# Interface mutations in an antibody against Deinococcus NrdH-redoxin

The starting design was an antibody Fv, modelled against a mostly helical face of NrdH-redoxin from Deinococcus. All structures and outcomes here were computed, so the rankings reflect predictions and not measured affinities.

Target sequence: MPALPPLTLYTRAGCHLCEQAEAHLQALEYRYQPVDVDGDPALCARHGDDVPVLALLQPEGGDRVLLKGVLSKGRLSALKLQLLREAAARD

Starting design: VH: QVQLVQSGAEVKKPGASVKVSCKASGYTFLYYFIEWVRQAPRQGLEWMGEIDPLNGLTRLNQKFKDRVTMTRDTSTSTVYMELSSLRSEDTAVYYCAREDPEPGKEYWGQGTLVTVSS VL: DIVMTQTPLSLSVTPGQPASISCRSSQSLQEGDSEALLYWYLHKPGQPPQLLIYEASNRASGVPDRFSGSGSGTDFTLKISRVEAEDVGVYYCMQDLYFPDTFGGGTKVEIK

Predicted starting complex, target first:
Amino acid sequence: MPALPPLTLYTRAGCHLCEQAEAHLQALEYRYQPVDVDGDPALCARHGDDVPVLALLQPEGGDRVLLKGVLSKGRLSALKLQLLREAAARD
Amino acid sequence: QVQLVQSGAEVKKPGASVKVSCKASGYTFLYYFIEWVRQAPRQGLEWMGEIDPLNGLTRLNQKFKDRVTMTRDTSTSTVYMELSSLRSEDTAVYYCAREDPEPGKEYWGQGTLVTVSS
Amino acid sequence: DIVMTQTPLSLSVTPGQPASISCRSSQSLQEGDSEALLYWYLHKPGQPPQLLIYEASNRASGVPDRFSGSGSGTDFTLKISRVEAEDVGVYYCMQDLYFPDTFGGGTKVEIK
Repeated sequence: MPALPPLTLYTRAGCHLCEQAEAHLQALEYRYQPVDVDGDPALCARHGDDVPVLALLQPEGGDRVLLKGVLSKGRLSALKLQLLREAAARD
Repeated sequence: QVQLVQSGAEVKKPGASVKVSCKASGYTFLYYFIEWVRQAPRQGLEWMGEIDPLNGLTRLNQKFKDRVTMTRDTSTSTVYMELSSLRSEDTAVYYCAREDPEPGKEYWGQGTLVTVSS
Repeated sequence: DIVMTQTPLSLSVTPGQPASISCRSSQSLQEGDSEALLYWYLHKPGQPPQLLIYEASNRASGVPDRFSGSGSGTDFTLKISRVEAEDVGVYYCMQDLYFPDTFGGGTKVEIK
């Protein structure tokens, strides 16, 4: 089976939507690295008002934003299927 | 189209167990959580827990954690909710449900009435 | 667990008249400028629960525009501008920010 690509989750301490997003990502067995936007002024400027932001880092640099805000189970389920199909097609 | 079809009504005595099934069709079963909600006459709606059909992992409401088991059979696209040590206050209609990626859209089973009477 | 308190417990409404239902949560359901994760359901006899309002103020698909939701933080309101016979049932608020999801106690709406 193709593997899910590793993703970045832009988060902030004390963010309950971010905690919810992580709970869903973990339950769906996503591979991701949380990144605290408050540790980098550029990230805070780019993503801080939108956390949580789930993104895929692209080879040329920059982020493909996949989902942001309310990362519901339904949205993450559909995204997982999409990402698995994309990974299979690259093979 | 998405359908969730549940097993039929049950009558149980206190202390018994009940196992309710929810058969899914019309979508990729393995990739969407199934949740369980019950409606009791005096207690209203209560969220019981959820299962990921892909791996069988569950998140359960602590209120029910010691008495509820959720499982699935991937070959039949069916999830199960089993509630043990039944009490009269467990008399309720039990529903399975699934979220859609579109906000504000959900799919529900038709409900299963479980009656616990002494 | 987050406690959701609904008032009133029941309403008897003359057809065509407005109805208003209040829901209060024990914690804020909103962070910063984000949407509040507050939902309204109608449970009619013999049917599964029906989502009416998602994220405090957005009507679910197919829900008539006589239903509206408002509020923020801990205080939320569902309004029905003109109650019809098909609106009879029990209305529940629900929060989905904190695990586990929790519902209010319900408000029964009847026609006089």

The prefixes H: and L: mark the antibody's heavy and light chains, and residues without a prefix belong to the target. Numbering runs sequentially along each chain and follows no antibody scheme.

The heavy chain lay across Ala27 to Glu29 and the helix running from Lys73 to Leu84. H:Glu35 and H:Glu50 formed salt bridges with Lys73, while H:Tyr31 rested on Leu81 and Leu84. The light chain covered Cys15, His16, Leu17, Gln20 and Val70. Each trial made one mutation in the template, meaning the best design up to that point, and was compared with it.

## The heavy chain around Lys73

Trial 1 made H:Phe33→Trp in CDR-H1, where the phenyl ring had lain against Ala27, Leu28 and Lys73. The variant scored below the template. It yielded no reliable pose, so its contacts could not be read. One possibility was that the larger indole did not fit between the two target helices.

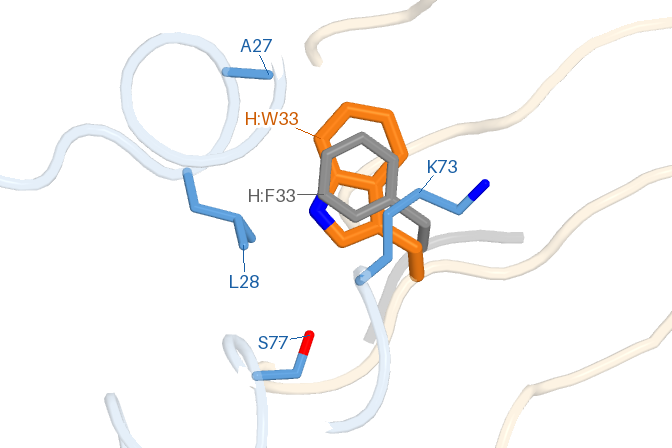
H:Phe33→Trp beside Ala27, Leu28, Lys73 and Ser77, with the old side chain in gray, the new one in orange and target residues in blue. Here and below, any dashes link polar atoms that lie close in one sampled model; some don't hold up in repeat predictions, and the text doesn't count them.

In trial 2, H:Glu35→Gln replaced one of the carboxylates paired with Lys73 by an amide. This design was predicted to bind worse, and its placement on the target was uncertain. Glutamine keeps nearly the shape of glutamate without the charge, so the missing salt bridge was the likely cause.

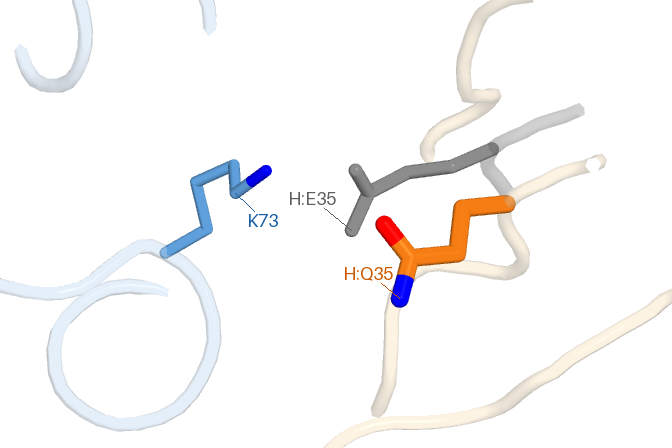
H:Glu35→Gln shown with the target's Lys73.

## The CDR3 loops and the His16–Leu17 patch

Trial 3 introduced L:Leu97→Asp in CDR-L3, at a side chain that had rested on His16 and Leu17. It underperformed in silico and gave no dependable model of the complex. Aspartate probably offered too little nonpolar surface for this patch, and a carboxylate is costly to remove from water without a good partner.

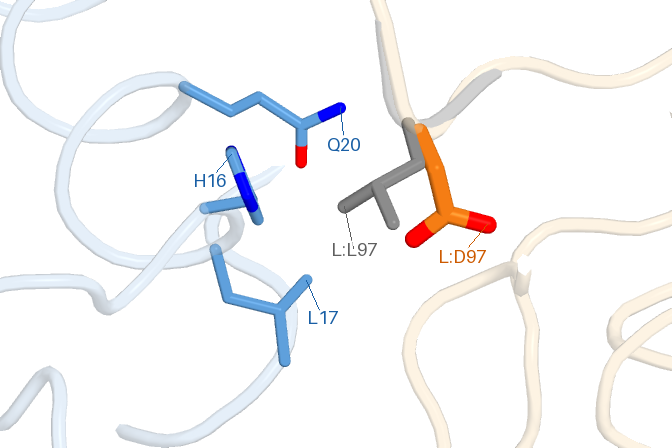
L:Leu97→Asp, laid onto the template's pose, near His16, Leu17 and Gln20.

H:Asp100→Tyr, in trial 4, changed a CDR-H3 residue that had only grazed Gly74. The variant came out far behind in the prediction. No trustworthy pose emerged, and the original contact did not explain so large a loss. The mutation may have disturbed the loop that positioned H:Glu99 and H:Pro101 against the target.

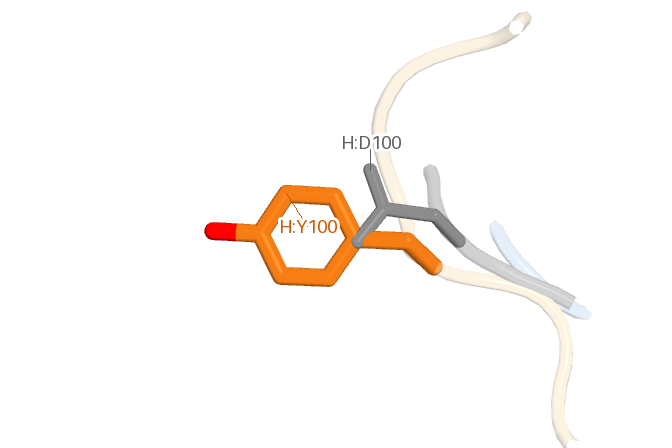
H:Asp100→Tyr, with no target residue near enough to be drawn.

Trial 5 tested L:Glu31→Trp in CDR-L1. The glutamate had sat against Cys15 and His16 and hydrogen-bonded to the backbone of His16 and Leu17. Tryptophan scored far below the template, with no well-defined binding pose. Backbone NH groups at the start of a helix are good partners for a carboxylate, and an indole presumably could not take over that capping role.

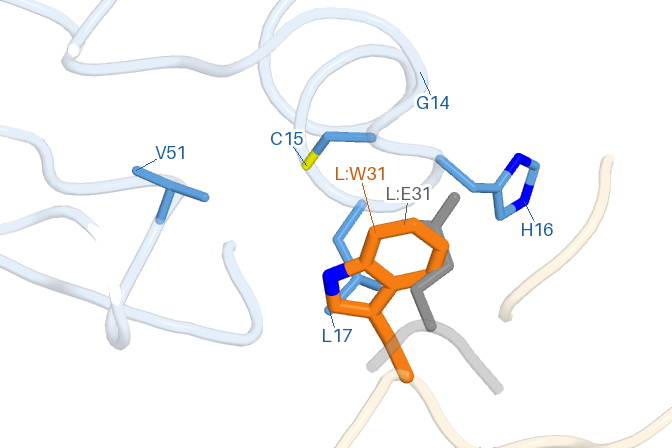
L:Glu31→Trp with Gly14, Cys15, His16, Leu17 and Val51 of the target.

Trial 6 replaced the same backbone-bonded glutamate through L:Glu31→Arg. Predicted binding was far worse, and the complex again could not be modelled with confidence. Arginine is flexible and polar, but it donates hydrogen bonds and carries a positive charge. Together, the two replacements suggested that this helix end called for an acceptor of modest size, ideally an acidic one. The starting design remained the template.

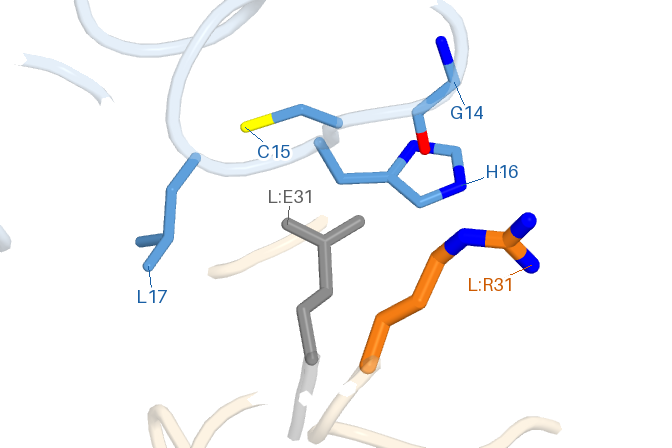
L:Glu31→Arg, superimposed on the template's pose, beside Gly14, Cys15, His16 and Leu17.

## CDR-H1 beside Leu81

In trial 7, H:Thr28→Asp altered a residue that had made only glancing contact with Leu81. The variant was predicted to bind far better and became the template. H:Asp28 settled against Leu81 and formed a salt bridge with Arg85. The gain plausibly came from placing a negative charge within reach of this basic residue at the edge of the site.

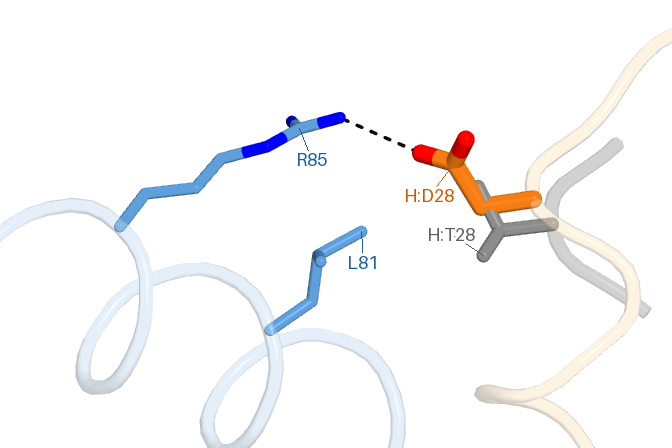
H:Thr28→Asp next to the target's Leu81 and Arg85.

Trial 8 applied H:Asp28→Asn to the new template, at the aspartate that touched Leu81 and paired with Arg85. The amide came out behind in the prediction, so aspartate stayed. Asparagine merely brushed both target residues. Because the two side chains are so alike in size, the comparison pointed to charge as the useful feature in this template.

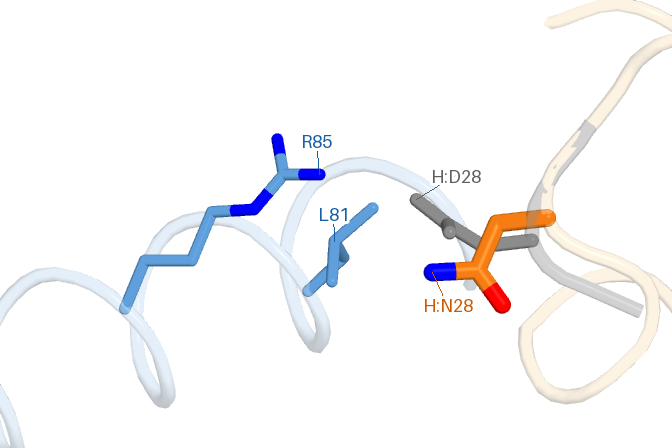
H:Asp28→Asn shown with Leu81 and Arg85.

## The light chain near Gln20 and Asp49

L:Asp96→Gly, in trial 9, removed the side chain from a CDR-L3 residue whose backbone had hydrogen-bonded to Gln20. It outperformed the template in silico and was carried forward along with H:Asp28. Glycine kept that bond, and the backbone of neighboring L:Leu97 gained its own to Gln20. The extra freedom of glycine may have let the loop present its main chain more favorably.

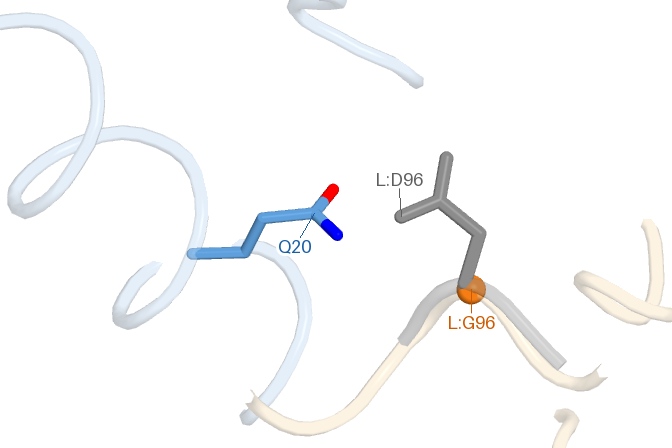
L:Asp96→Gly beside the target's Gln20.

Trial 10 reversed a charge in CDR-L1 with L:Asp33→Lys, where the aspartate had had no consistent contact with the target. The prediction was essentially unchanged, and the mutation was not kept. Lysine did form a salt bridge with Asp49. That pair probably gained little over leaving both charges in water, a reminder that a new contact need not improve a design.

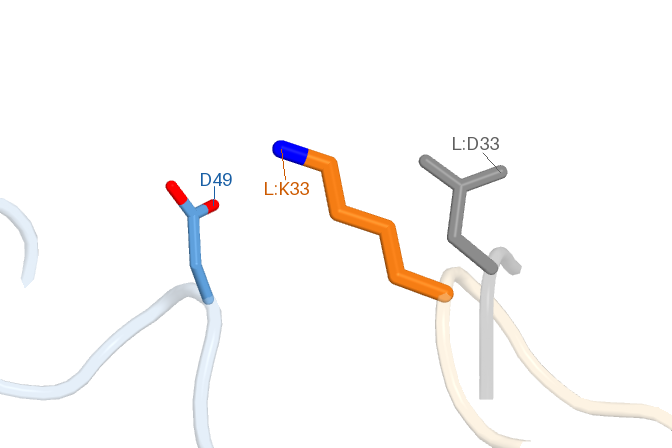
L:Asp33→Lys with Asp49 of the target.

Trial 11 made L:Leu97→Ile at the leucine that lay on His16 and Leu17 and now bonded to Gln20 through its backbone. The variant scored about level with the template, which was retained.

Isoleucine touched all three residues but lacked the backbone bond. L:Glu31 gained a hydrogen bond to His16 and lost the one to the Leu17 backbone, L:Glu35 met Val70, and H:Leu57 left Glu29. These exchanges seemed to balance, with a hydrophobic side chain still covering the patch.

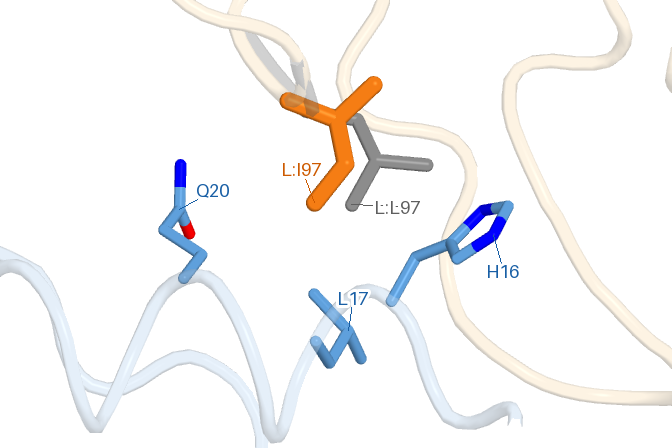
L:Leu97→Ile near His16, Leu17 and Gln20.

## The heavy chain over Ala27, Leu28 and Ala78

In trial 12, H:Asp52→Leu changed a CDR-H2 residue that had been in only marginal contact with Ala27, Leu28 and Lys80. This design came out far ahead in the prediction and became the template.

Leucine packed against Ala27 and Leu28, and a hydrocarbon side chain likely suited that nonpolar surface much better than a carboxylate had. The surroundings shifted too: H:Tyr31 reached Lys80, H:Tyr32 traded Ala78 for Leu81, and H:Leu54 replaced H:Leu57 against Glu29. The salt bridge from H:Asp28 to Arg85 disappeared, so the new arrangement apparently did not depend on it.

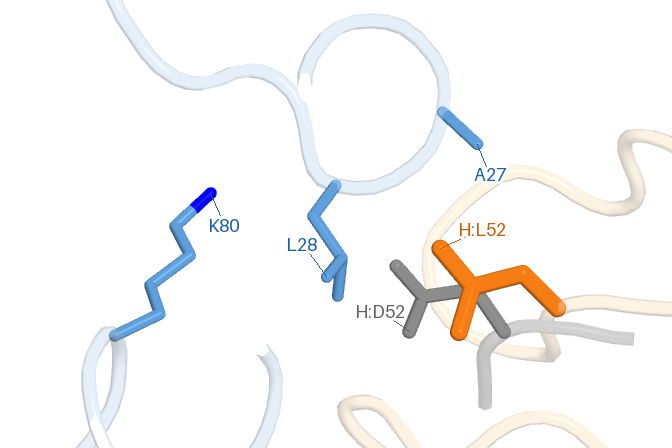
H:Asp52→Leu beside Ala27, Leu28 and Lys80.

Trial 13 tested H:Pro101→Gln in CDR-H3, where the proline ring had leaned on Gly74 and Ala78. Predicted binding stayed about the same, and proline was retained. Glutamine held the contact with Ala78 but not with Gly74, suggesting that neither the rigid ring nor its contact with Gly74 was essential.

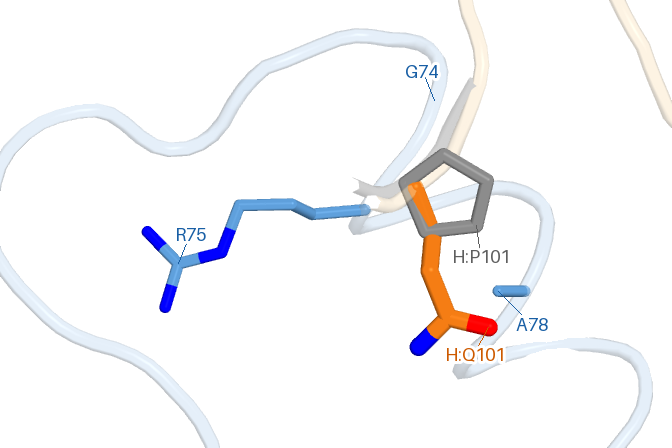
H:Pro101→Gln with the target's Gly74, Arg75 and Ala78.

H:Phe33→Leu, in trial 14, put an aliphatic side chain in place of the ring touching Ala27, Leu28 and Lys73. It roughly tied with the template in silico and was not adopted.

Leucine reached the same three residues. H:Glu99 gained a hydrogen bond to the Lys73 backbone, but H:Arg59 brought its positive charge near that lysine. Contacts also lapsed between H:Tyr31 and Lys80, H:Leu52 and Ala27, and H:Leu54 and Glu29. Nonpolar bulk appeared to matter more here than aromaticity.

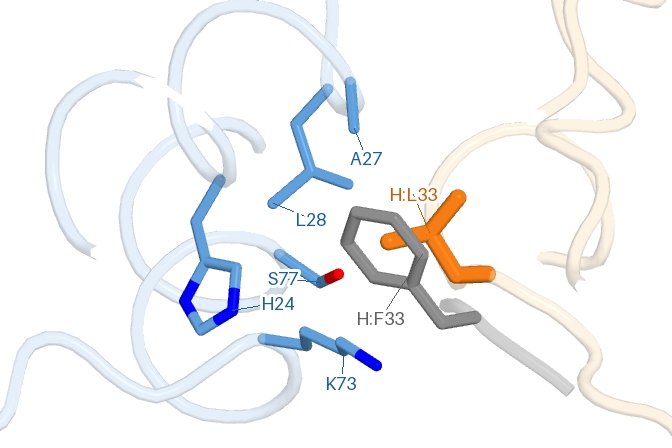
H:Phe33→Leu among His24, Ala27, Leu28, Lys73 and Ser77.

Trial 15 made H:Phe33→Asn, again replacing the ring that spanned Ala27, Leu28 and Lys73. The variant scored below the template. Asparagine touched only Lys73, and although H:Tyr32 picked up Gly74, H:Glu99 lost its hydrogen bond to that residue's backbone. The three replacements, though not all made in one template, were consistent with a hydrophobic space of limited size: leucine sufficed, tryptophan seemed too large, and asparagine too polar.

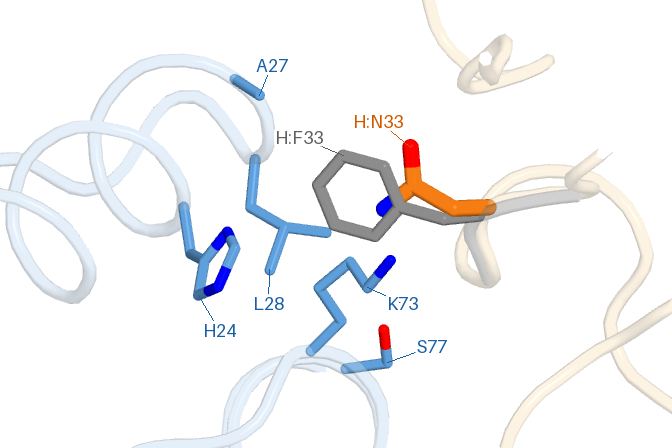
H:Phe33→Asn shown with His24, Ala27, Leu28, Lys73 and Ser77.

## CDR-L3 against His16

In trial 16, L:Leu97→Phe enlarged the residue that covered His16 and Leu17 and made a backbone bond to Gln20. The prediction hardly distinguished it from the template, so leucine stayed. Phenylalanine preserved those contacts, while L:Glu31 lost its bond to the Leu17 backbone. Given the isoleucine and aspartate results, this position seemed to need hydrophobic character more than any particular shape.

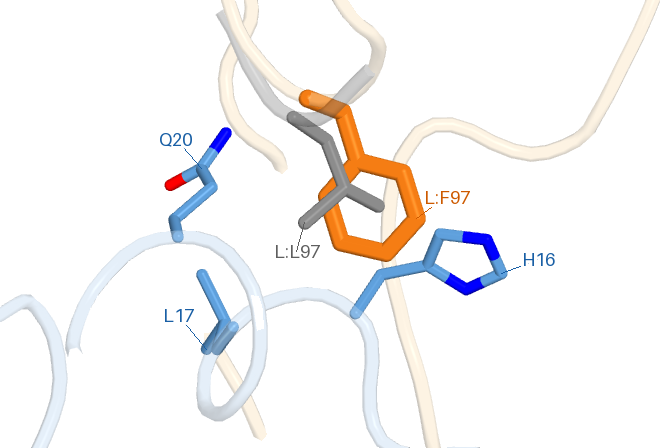
L:Leu97→Phe beside His16, Leu17 and Gln20.

Trial 17 introduced L:Tyr98→Leu at a tyrosine that had rested against His16. The variant was predicted to bind about as well as the template and was not carried forward. Leucine also contacted His16, so the phenol ring appeared dispensable. The salt bridge between H:Asp28 and Arg85 returned without any clear net benefit.

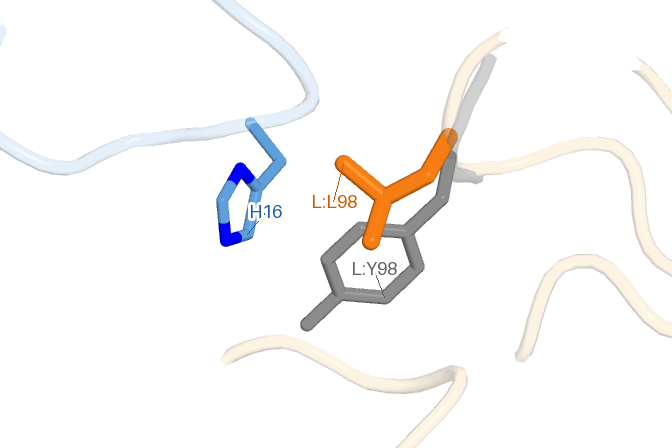
L:Tyr98→Leu next to the target's His16.

## The whole interface

The best design overall was the template established in trial 12, carrying H:Thr28→Asp, H:Asp52→Leu and L:Asp96→Gly. It scored far above the starting design, and its interface was modelled with confidence.

Final design: VH: QVQLVQSGAEVKKPGASVKVSCKASGYDFLYYFIEWVRQAPRQGLEWMGEILPLNGLTRLNQKFKDRVTMTRDTSTSTVYMELSSLRSEDTAVYYCAREDPEPGKEYWGQGTLVTVSS VL: DIVMTQTPLSLSVTPGQPASISCRSSQSLQEGDSEALLYWYLHKPGQPPQLLIYEASNRASGVPDRFSGSGSGTDFTLKISRVEAEDVGVYYCMQGLYFPDTFGGGTKVEIK

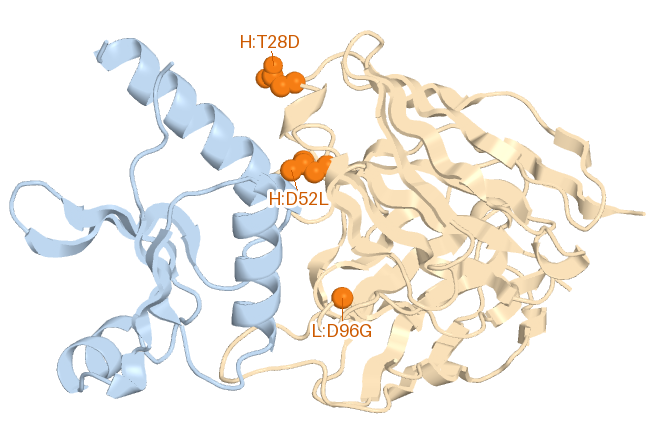
The final complex, with the target in pale blue, the antibody in pale orange and the side chains that differ from the start as orange spheres.

The predictions favored a binder with acidic side chains at two sites. One was the helix start at His16 and Leu17, whose backbone was held by L:Glu31. The other was Lys73, which formed salt bridges with H:Glu35, H:Glu50 and H:Glu99, though only H:Glu35 was tested. Aspartate was also preferred to threonine or asparagine at H:28, even though its pairing with Arg85 came and went.

Around those charges, the predictions favored medium-sized hydrophobic residues: leucine at H:52 and phenylalanine or leucine at H:33 over Ala27 and Leu28, and leucine, isoleucine or phenylalanine at L:97 over His16 and Leu17. Glycine suited L:96, where the backbone made the contact with Gln20. Positions L:33, L:98 and H:101 each tolerated the one replacement tried, without gain.

On this computed evidence, the changes to avoid were neutralizing H:Glu35, putting a bulky or positive residue at L:31, placing small polar or charged side chains on the hydrophobic patches, and enlarging H:33 to tryptophan. Tyrosine at H:100 was also strongly disfavored, showing that a loop residue with little target contact was not necessarily free to change.